# Sequence changes in a minibinder against a HTH merR-type domain-containing protein

The target is the HTH merR-type domain-containing protein from Actinomycetes.

Target sequence: MHSKTYGLFMPASDLTIADVSARTGLTRDTLRWYESEGLIPAVPRNSAGVRRYDEATVRMVDLLVRLRRTGMPVAVMRDFVTLVAQGARTHGRRMRLLEDHRDEIASRIRELADDLDAVDAKIGHYRQLIDAGLDCAEQTITDPGALAEQRRTN

Starting minibinder sequence: GSVFSREELEEKAETFRQMLDVFGIRRIKSLEQFKEQFERFVEKFKLSPEEAEELFEFLFKIYFPR

The predicted pose of the binder on its target:
């Protein structure tokens, strides 16, 4: 269902650039610059020249911002936006680009899991030293003040 | 005087940081690099000379703190 908007009213689904900025974390200037650089599709304007972010446009911008935030190279993002402009014939190529990026994200998740394990191992080592009252050379701490201070976490 | 509010300066600074990210620059390593990227920012975001002067001073304090 579609209704006309007369000057003072915006369609229920349309967002301002400020609203999109708040949702995406990009500044308004960055959003405008993304459009000019082909990192998001051209955003339609109303008759007053004001950008209209309908629901489909917002979803696409949100996707592209997420792709950039998760490390998609700028050149690949431009390719993706170009494919979007070419319509349904490019759905397969878009899917492949997203699949390759998904695989990259999955690889980074495994790396972070390994990093977390390393941090947890170090935390465990300090917990063992504290529980046993040992210094970093694994020698007994005999000063009561030092033992009390060792247990402090703040 | 001043052509930007503090809020506007902070928004411009965030835009600058976001531009650096697009160009793959995680950290400014030298004054020369900073000046190069700032000149790029001025051109791409069409800052007036007065705007550029004020923003340069603000950003310089962020990237080269004492």
């Amino acid at each position: 269902m579609h209704s006309k908007t007369y000057g003072l009213f915006m369609p229920a689904s349309d967002l301002t650039i400020a609203d999109v900025s708040a949702r995406t974390g990009l500044t308004r200037d960055t959003l405008r610059w993304y459009e000019s650089e082909g990192l998001i599709p051209a955003v339609p304007r109303n008759s007053a020249g004001v950008r209209r972010y309908d629901e489909a446009t917002v979803r696409m911008v949100d996707l592209l911002v997420r792709l950039r935030r998760t490390g998609m190279p700028v050149a690949v993002m431009r390719d993706f936006v170009t494919l979007v402009a070419q319509g349904a014939r490019t759905h397969g190529r878009r899917m492949r680009l997203l699949e390759d990026h998904r695989d990259e994200i999955a690889s980074r998740i495994r790396e972070l899991a390994d990093d977390l394990d390393a941090v947890d191992a170090k935390i465990g080592h300090y917990r063992q030293l504290i529980d046993a009252g040992l210094d970093c050379a694994e020698q007994t701490i005999t000063d009561p003040g030092a033992l009390a201070e060792q247990r402090r976490t703040n | 005087g001043s052509v930007f509010s503090r809020e506007e300066l902070e928004e411009k600074a965030e835009t600058f940081r976001q531009m650096l990210d697009v160009f793959g620059i995680r950290r400014i390593k030298s004054l020369e690099q900073f000046k190069e990227q700032f000149e790029r920012f001025v051109e791409k975001f069409k800052l007036s000379p007065e705007e550029a002067e004020e923003l340069f001073e603000f950003l310089f304090k962020i990237y080269f703190p004492r």

All structures and binding effects described here were computed, and none was measured in a laboratory.

## Binder helix 1 and target residues 25 to 30

The first mutant carried the substitution glutamine 18 to tyrosine, in helix 1 of the binder. Predicted binding was much weaker, and the starting design remained the incumbent. Gln18 had made side-chain hydrogen bonds to the backbone of target Gly25 and Thr27, another to Thr30, and contacts with Leu26 and Thr30. The model did not place Tyr18 reliably, so its own contacts cannot be read. A likely reason is that the bulky ring could not replace the compact, polar amide.

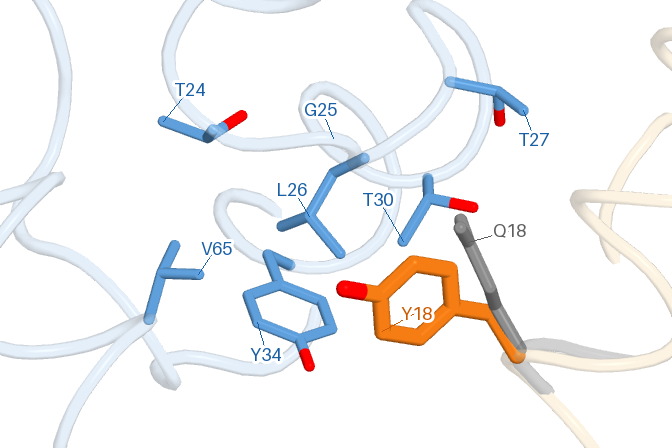
Glutamine 18 to tyrosine, with the old side chain in gray, the new one in orange laid onto the earlier design's pose, and target residues including Gly25, Leu26, Thr27 and Thr30 in blue. Dashes in these pictures mark polar contacts in a single prediction; a bond that most other predictions lack is treated as absent in the text.

In the next mutant, glutamate 14 of helix 1 became asparagine. The substitution was predicted to be harmless, with binding about level with the incumbent, which was kept. Glu14 had packed against target Thr27, and Asn14 made only slight contact there. Presumably this small contact contributed little, with or without a charge.

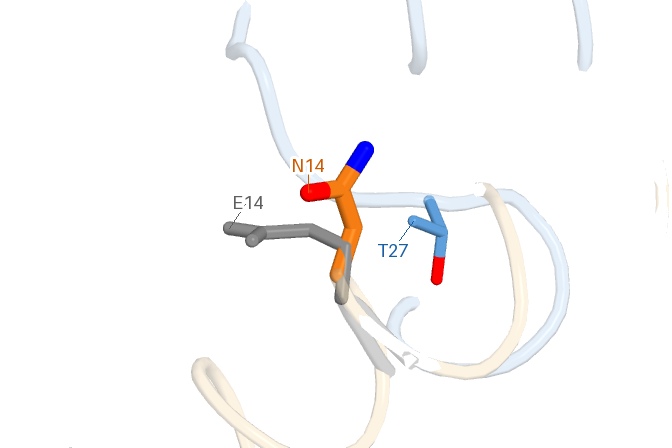
Glutamate 14 to asparagine, beside target Thr27.

Two substitutions were then made together in helix 1: glutamate 11 to lysine and glutamate 14 to histidine. The pair was predicted to be very harmful, and neither was carried forward. Glu11 had formed a salt bridge with target Arg28, while Glu14 had touched Thr27. The mutant's pose was too uncertain to show what replaced them. Lysine would place a positive charge near the positive Arg28, a plausible source of repulsion, but the histidine was never separated from it.

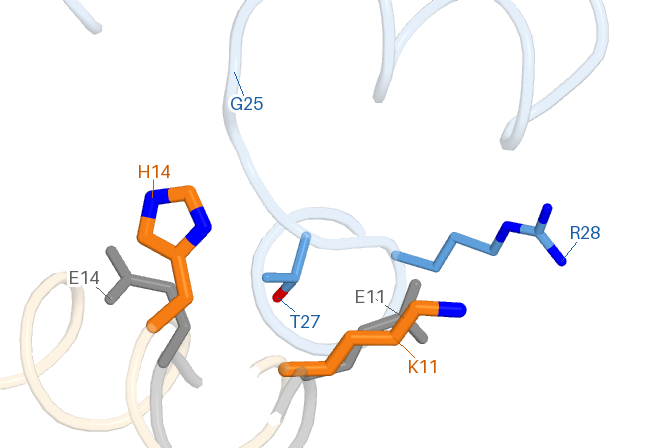
Glutamate 11 to lysine and glutamate 14 to histidine, near target Gly25, Thr27 and Arg28.

## Binder residues 22 and 23 and target Trp33

Phenylalanine 23 to methionine came next, also in helix 1. It was predicted to diminish binding, so phenylalanine stayed. Phe23 had packed on target Trp33, whereas no dependable position was modelled for Met23. Methionine is hydrophobic but has no aromatic ring, which may be what this neighbor of Trp33 lacked.

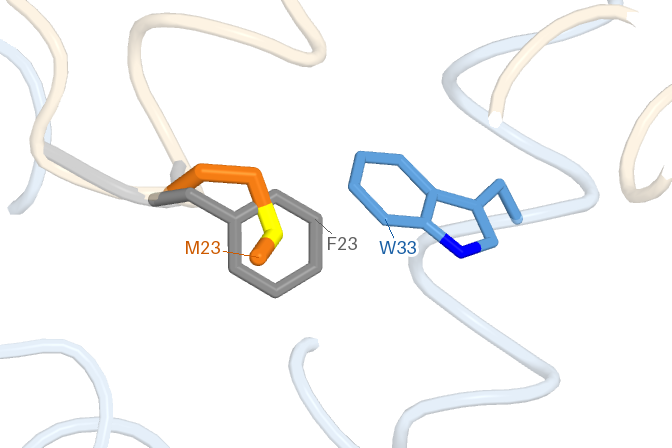
Phenylalanine 23 to methionine, facing target Trp33.

One residue earlier, valine 22 was changed to isoleucine. The predicted effect was negative, and the incumbent was unchanged. Both side chains packed on target Trp33 and Tyr34, so the listed contacts do not explain the loss.

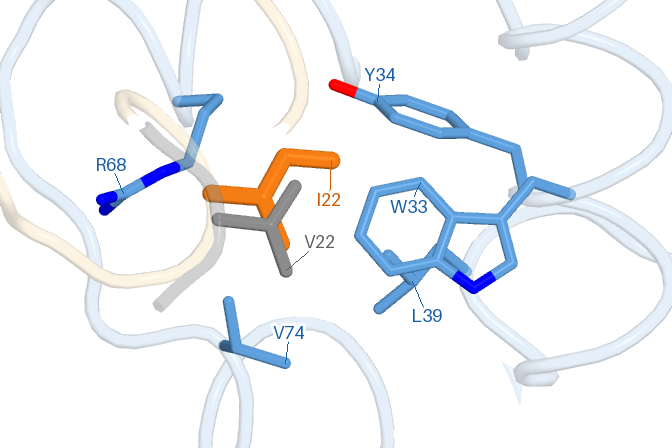
Valine 22 to isoleucine, among target residues Trp33, Tyr34, Leu39, Arg68 and Val74.

## Polar and charged positions of helix 1

Position 18 was revisited with glutamine to isoleucine. Predicted binding fell sharply, and Gln18 was retained. At stake were the same hydrogen bonds to target Gly25, Thr27 and Thr30, and the new side chain had no trustworthy pose. Isoleucine has a purely hydrocarbon side chain and cannot make those bonds, which probably accounts for much of the drop.

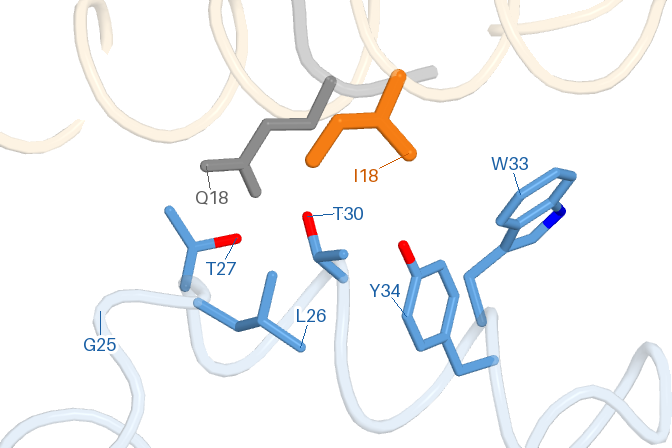
Glutamine 18 to isoleucine, near target Gly25, Leu26, Thr27 and Thr30.

The following mutant combined glutamate 11 to alanine with aspartate 21 to leucine. Together they were predicted to weaken binding greatly, and both were dropped. Glu11 had paired with target Arg28; Asp21 had formed a salt bridge with Arg68 and a hydrogen bond to it through its own backbone. Neither new residue was placed with confidence. Both substitutions removed a negative charge facing an arginine, a reasonable explanation for the loss, though this mutant cannot divide the blame.

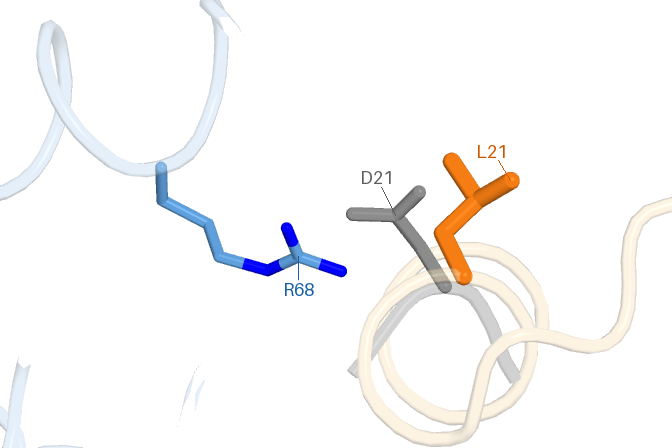
Aspartate 21 to leucine, laid onto the earlier design's pose beside target Arg68.

## The aromatic contacts around target Trp33

At position 23, phenylalanine was now replaced by tyrosine. Predicted binding was stronger, and this mutant became the incumbent. Tyr23 packed on target Trp33 as Phe23 had, while binder Lys44, in helix 2, lost its packing on the same tryptophan. The contacts therefore do not account for the gain. Tyrosine does keep the aromatic ring while adding a polar hydroxyl, which may suit this site.

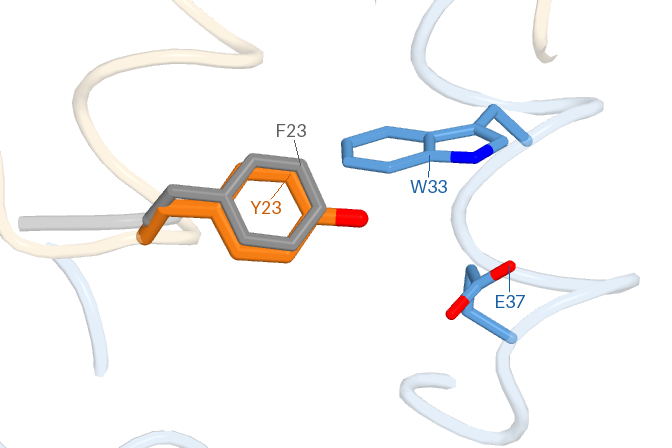
Phenylalanine 23 to tyrosine, near target Trp33 and Glu37.

On that background, glutamate 11 to methionine was joined with tyrosine 23 to tryptophan. The double mutant was predicted to bind less well, and the incumbent stood. Met11 still touched target Thr27 but lost the salt bridge with Arg28. Trp23 held no lasting contact with the target, and the salt bridge between binder Lys44 and target Glu37 also disappeared. The larger tryptophan may have fitted poorly, but the two changes were not tested apart.

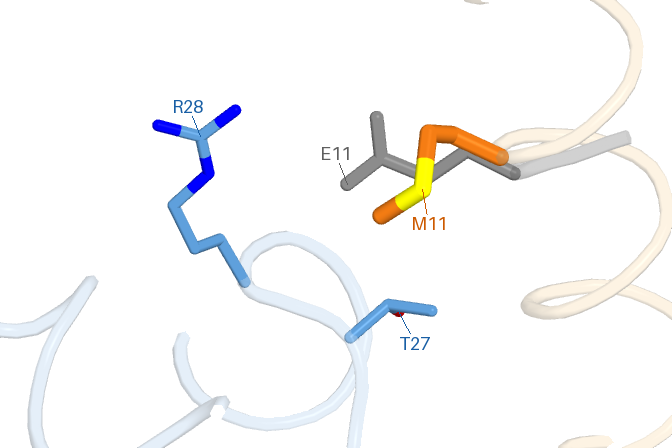
Glutamate 11 to methionine, near target Thr27 and Arg28.

Methionine 19, another helix 1 residue packed on target Trp33, was then changed to alanine. This was predicted to be severely harmful, and Met19 was kept. Ala19 still reached Trp33, and binder Lys44 regained packing there, yet neither offset the loss. Alanine's much smaller side chain probably covered less of the tryptophan.

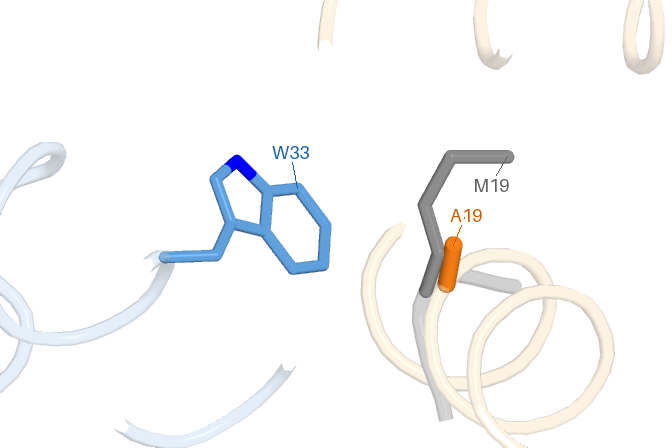
Methionine 19 to alanine, against target Trp33.

## From glutamine 18 to the start of helix 2

Glutamine 18 to serine was the next substitution. It was predicted to diminish binding markedly, leaving the incumbent as it was. Gln18 still made its hydrogen bonds to target Gly25, Thr27 and Thr30, and the pose of Ser18 was unresolved. Serine is polar too, but shorter, so it may not have spanned the same set of partners.

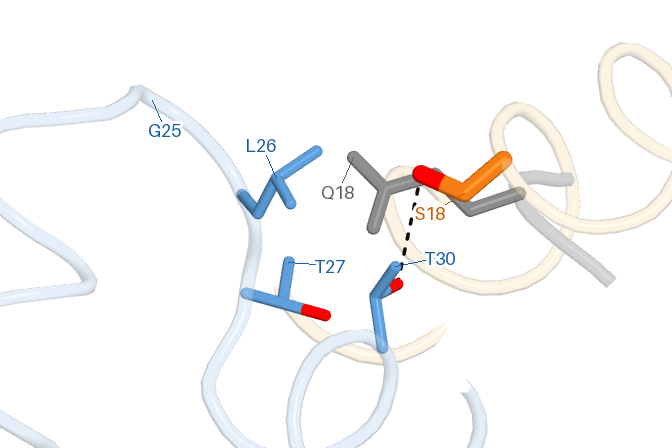
Glutamine 18 to serine, near target Gly25, Leu26, Thr27 and Thr30.

Next, valine 22 to phenylalanine was paired with lysine 44 to asparagine, the latter in helix 2. The pair was predicted to boost binding, and both substitutions were carried forward. Phe22 kept Val22's packing on target Trp33, Tyr34, Leu39 and Val74, and its backbone gained a hydrogen bond to Arg68. Asn44 gave up the salt bridge with Glu37 but packed on Trp33. An added aromatic ring in a largely hydrophobic site is a plausible benefit, though the share due to each substitution is unknown.

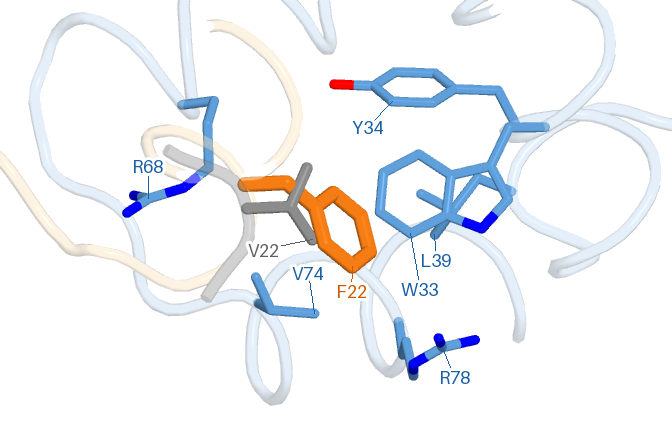
Valine 22 to phenylalanine, among target Trp33, Tyr34, Leu39, Arg68, Val74 and Arg78.

Glutamate 11 to leucine followed. The predicted effect was close to nil, and the incumbent kept its glutamate. Leu11 lost the salt bridge with target Arg28 and only grazed Thr27, while binder Phe22 gained packing on Arg68. The salt bridge at position 11 was apparently not essential in this background.

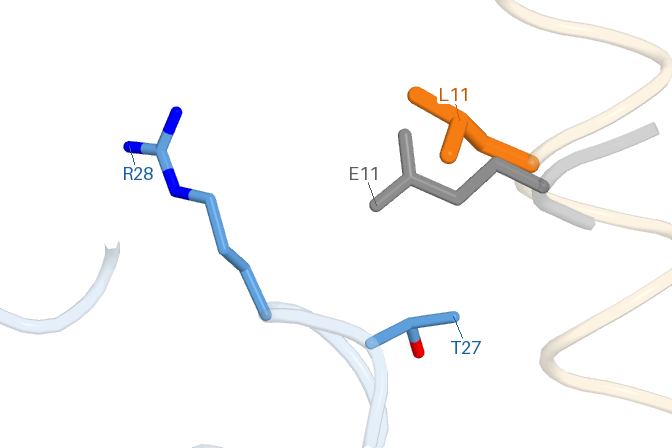
Glutamate 11 to leucine, near target Thr27 and Arg28.

## Binder residues 19 to 22 and target Arg68

Aspartate 21 and phenylalanine 22 were both changed to tyrosine in one mutant. Predicted binding was weaker, and neither tyrosine was kept. Tyr21 retained the backbone hydrogen bond to target Arg68. Tyr22 preserved the packing and backbone hydrogen bond of Phe22, and added hydrogen bonds to Glu37 and Arg78. The listed contacts thus grew while the prediction worsened, and they offer no explanation.

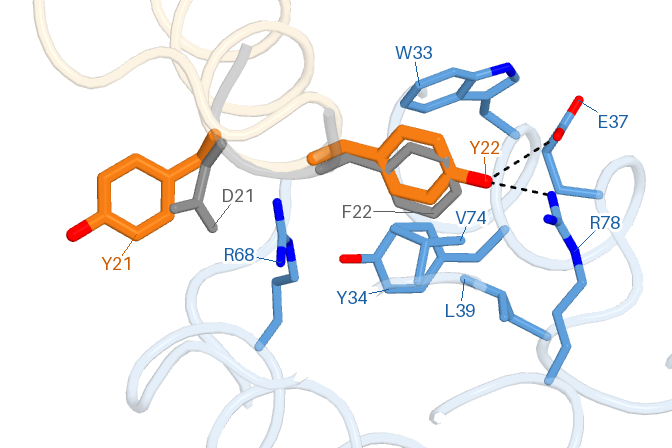
Aspartate 21 and phenylalanine 22 to tyrosine, near target Trp33, Tyr34, Glu37, Arg68 and Arg78.

Position 19 was then changed from methionine to tyrosine. The substitution was predicted to be helpful, and the mutant became the new incumbent. Tyr19 packed on target Trp33, as Met19 had. Elsewhere, binder Phe22 gained packing on Arg68 and Met77, and Asn44 exchanged its packing on Trp33 for a hydrogen bond to it. A large aromatic side chain probably suits the broad surface of a tryptophan.

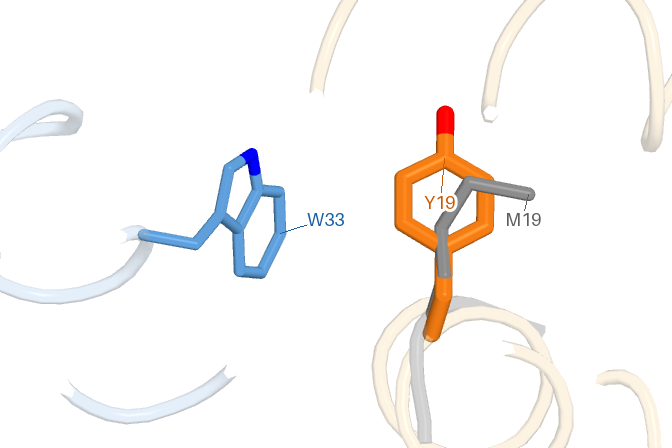
Methionine 19 to tyrosine, against target Trp33.

## Phenylalanine 45 in helix 2

Two helix 2 substitutions were combined: glutamate 36 to arginine and phenylalanine 45 to asparagine. Predicted binding was far weaker, and the incumbent was retained. Residue 36 had no steady target contact before or after. Phe45 had packed on target Asp29 and Trp33, but Asn45 kept neither contact, and binder Asn44 lost its hydrogen bond to Trp33. The missing aromatic ring is the likelier cause, though the arginine was not tested alone.

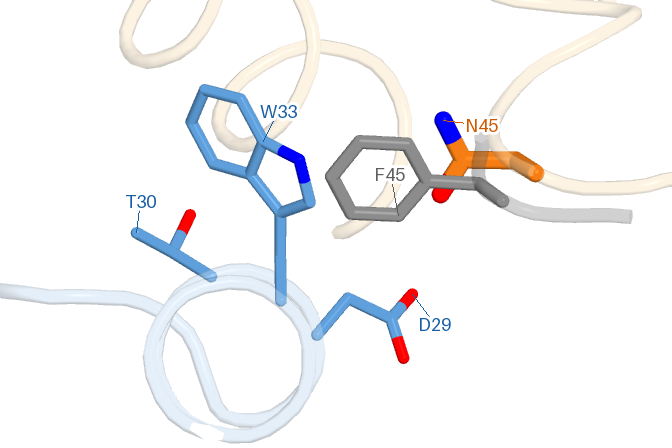
Phenylalanine 45 to asparagine, near target Asp29, Thr30 and Trp33.

Another mutant joined glutamate 14 to alanine with phenylalanine 45 to aspartate. It too was predicted to bind much more weakly, and neither substitution was adopted. Glu14 had touched target Thr27, and Phe45 had again packed on Asp29 and Trp33; the model gave no reliable view of their replacements. Aspartate would swap a hydrophobic ring for a negative charge close to the negative Asp29, a probable penalty, although the alanine's part was not isolated.

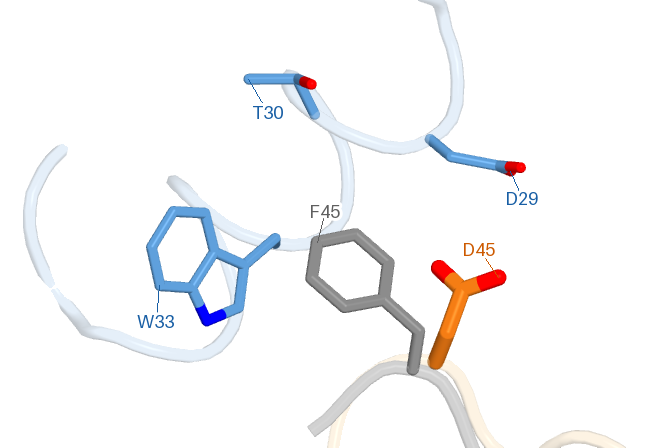
Phenylalanine 45 to aspartate, near target Asp29, Thr30 and Trp33.

## The final design

The best design was the mutant that introduced Tyr19. It differs from the start by tyrosine at 19 and 23, phenylalanine at 22 and asparagine at 44, and its predicted binding is far stronger than the starting design's.

Final minibinder sequence: GSVFSREELEEKAETFRQYLDFYGIRRIKSLEQFKEQFERFVENFKLSPEEAEELFEFLFKIYFPR

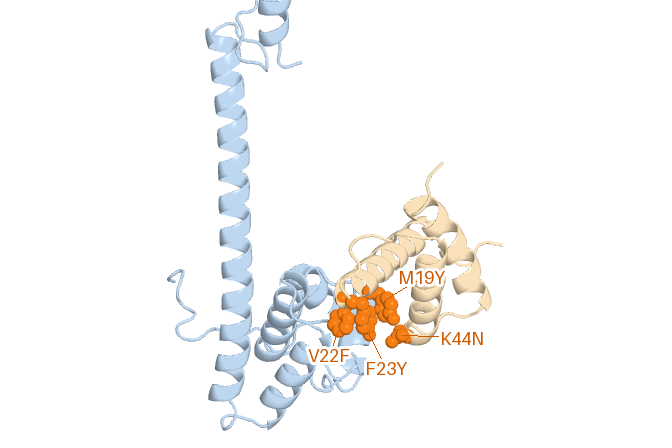
The whole final complex, with the target in pale blue, the binder in pale orange and the four changed side chains as orange spheres.

## What this target wants from a binder

The predictions favored an aromatic cluster around target Trp33. Position 19 favored tyrosine over methionine, and alanine was much worse. Position 23 favored tyrosine over phenylalanine, with methionine worse still; tryptophan also did poorly, but only alongside a change at position 11. Position 22 favored phenylalanine, although its gain came together with asparagine 44. Isoleucine there was worse than valine, and tyrosine was tried only with a change at 21. Position 45 appeared to need its phenylalanine, since both polar replacements coincided with large losses, each in a double mutant.

Beside the cluster, position 18 called for glutamine, whose side chain is long and polar enough to serve target Gly25, Thr27 and Thr30. Tyrosine, isoleucine and serine were all much worse. Aspartate 21, facing Arg68, is best kept, though it was never changed alone.

Positions 11 and 14 looked more forgiving: leucine at 11 and asparagine at 14 were each nearly neutral. A positive charge at 11, near Arg28, still seems unwise, on the evidence of one double mutant. Lys12 and Thr15 contact Asp29 and Thr27 in the final model but were never varied, so their importance remains open.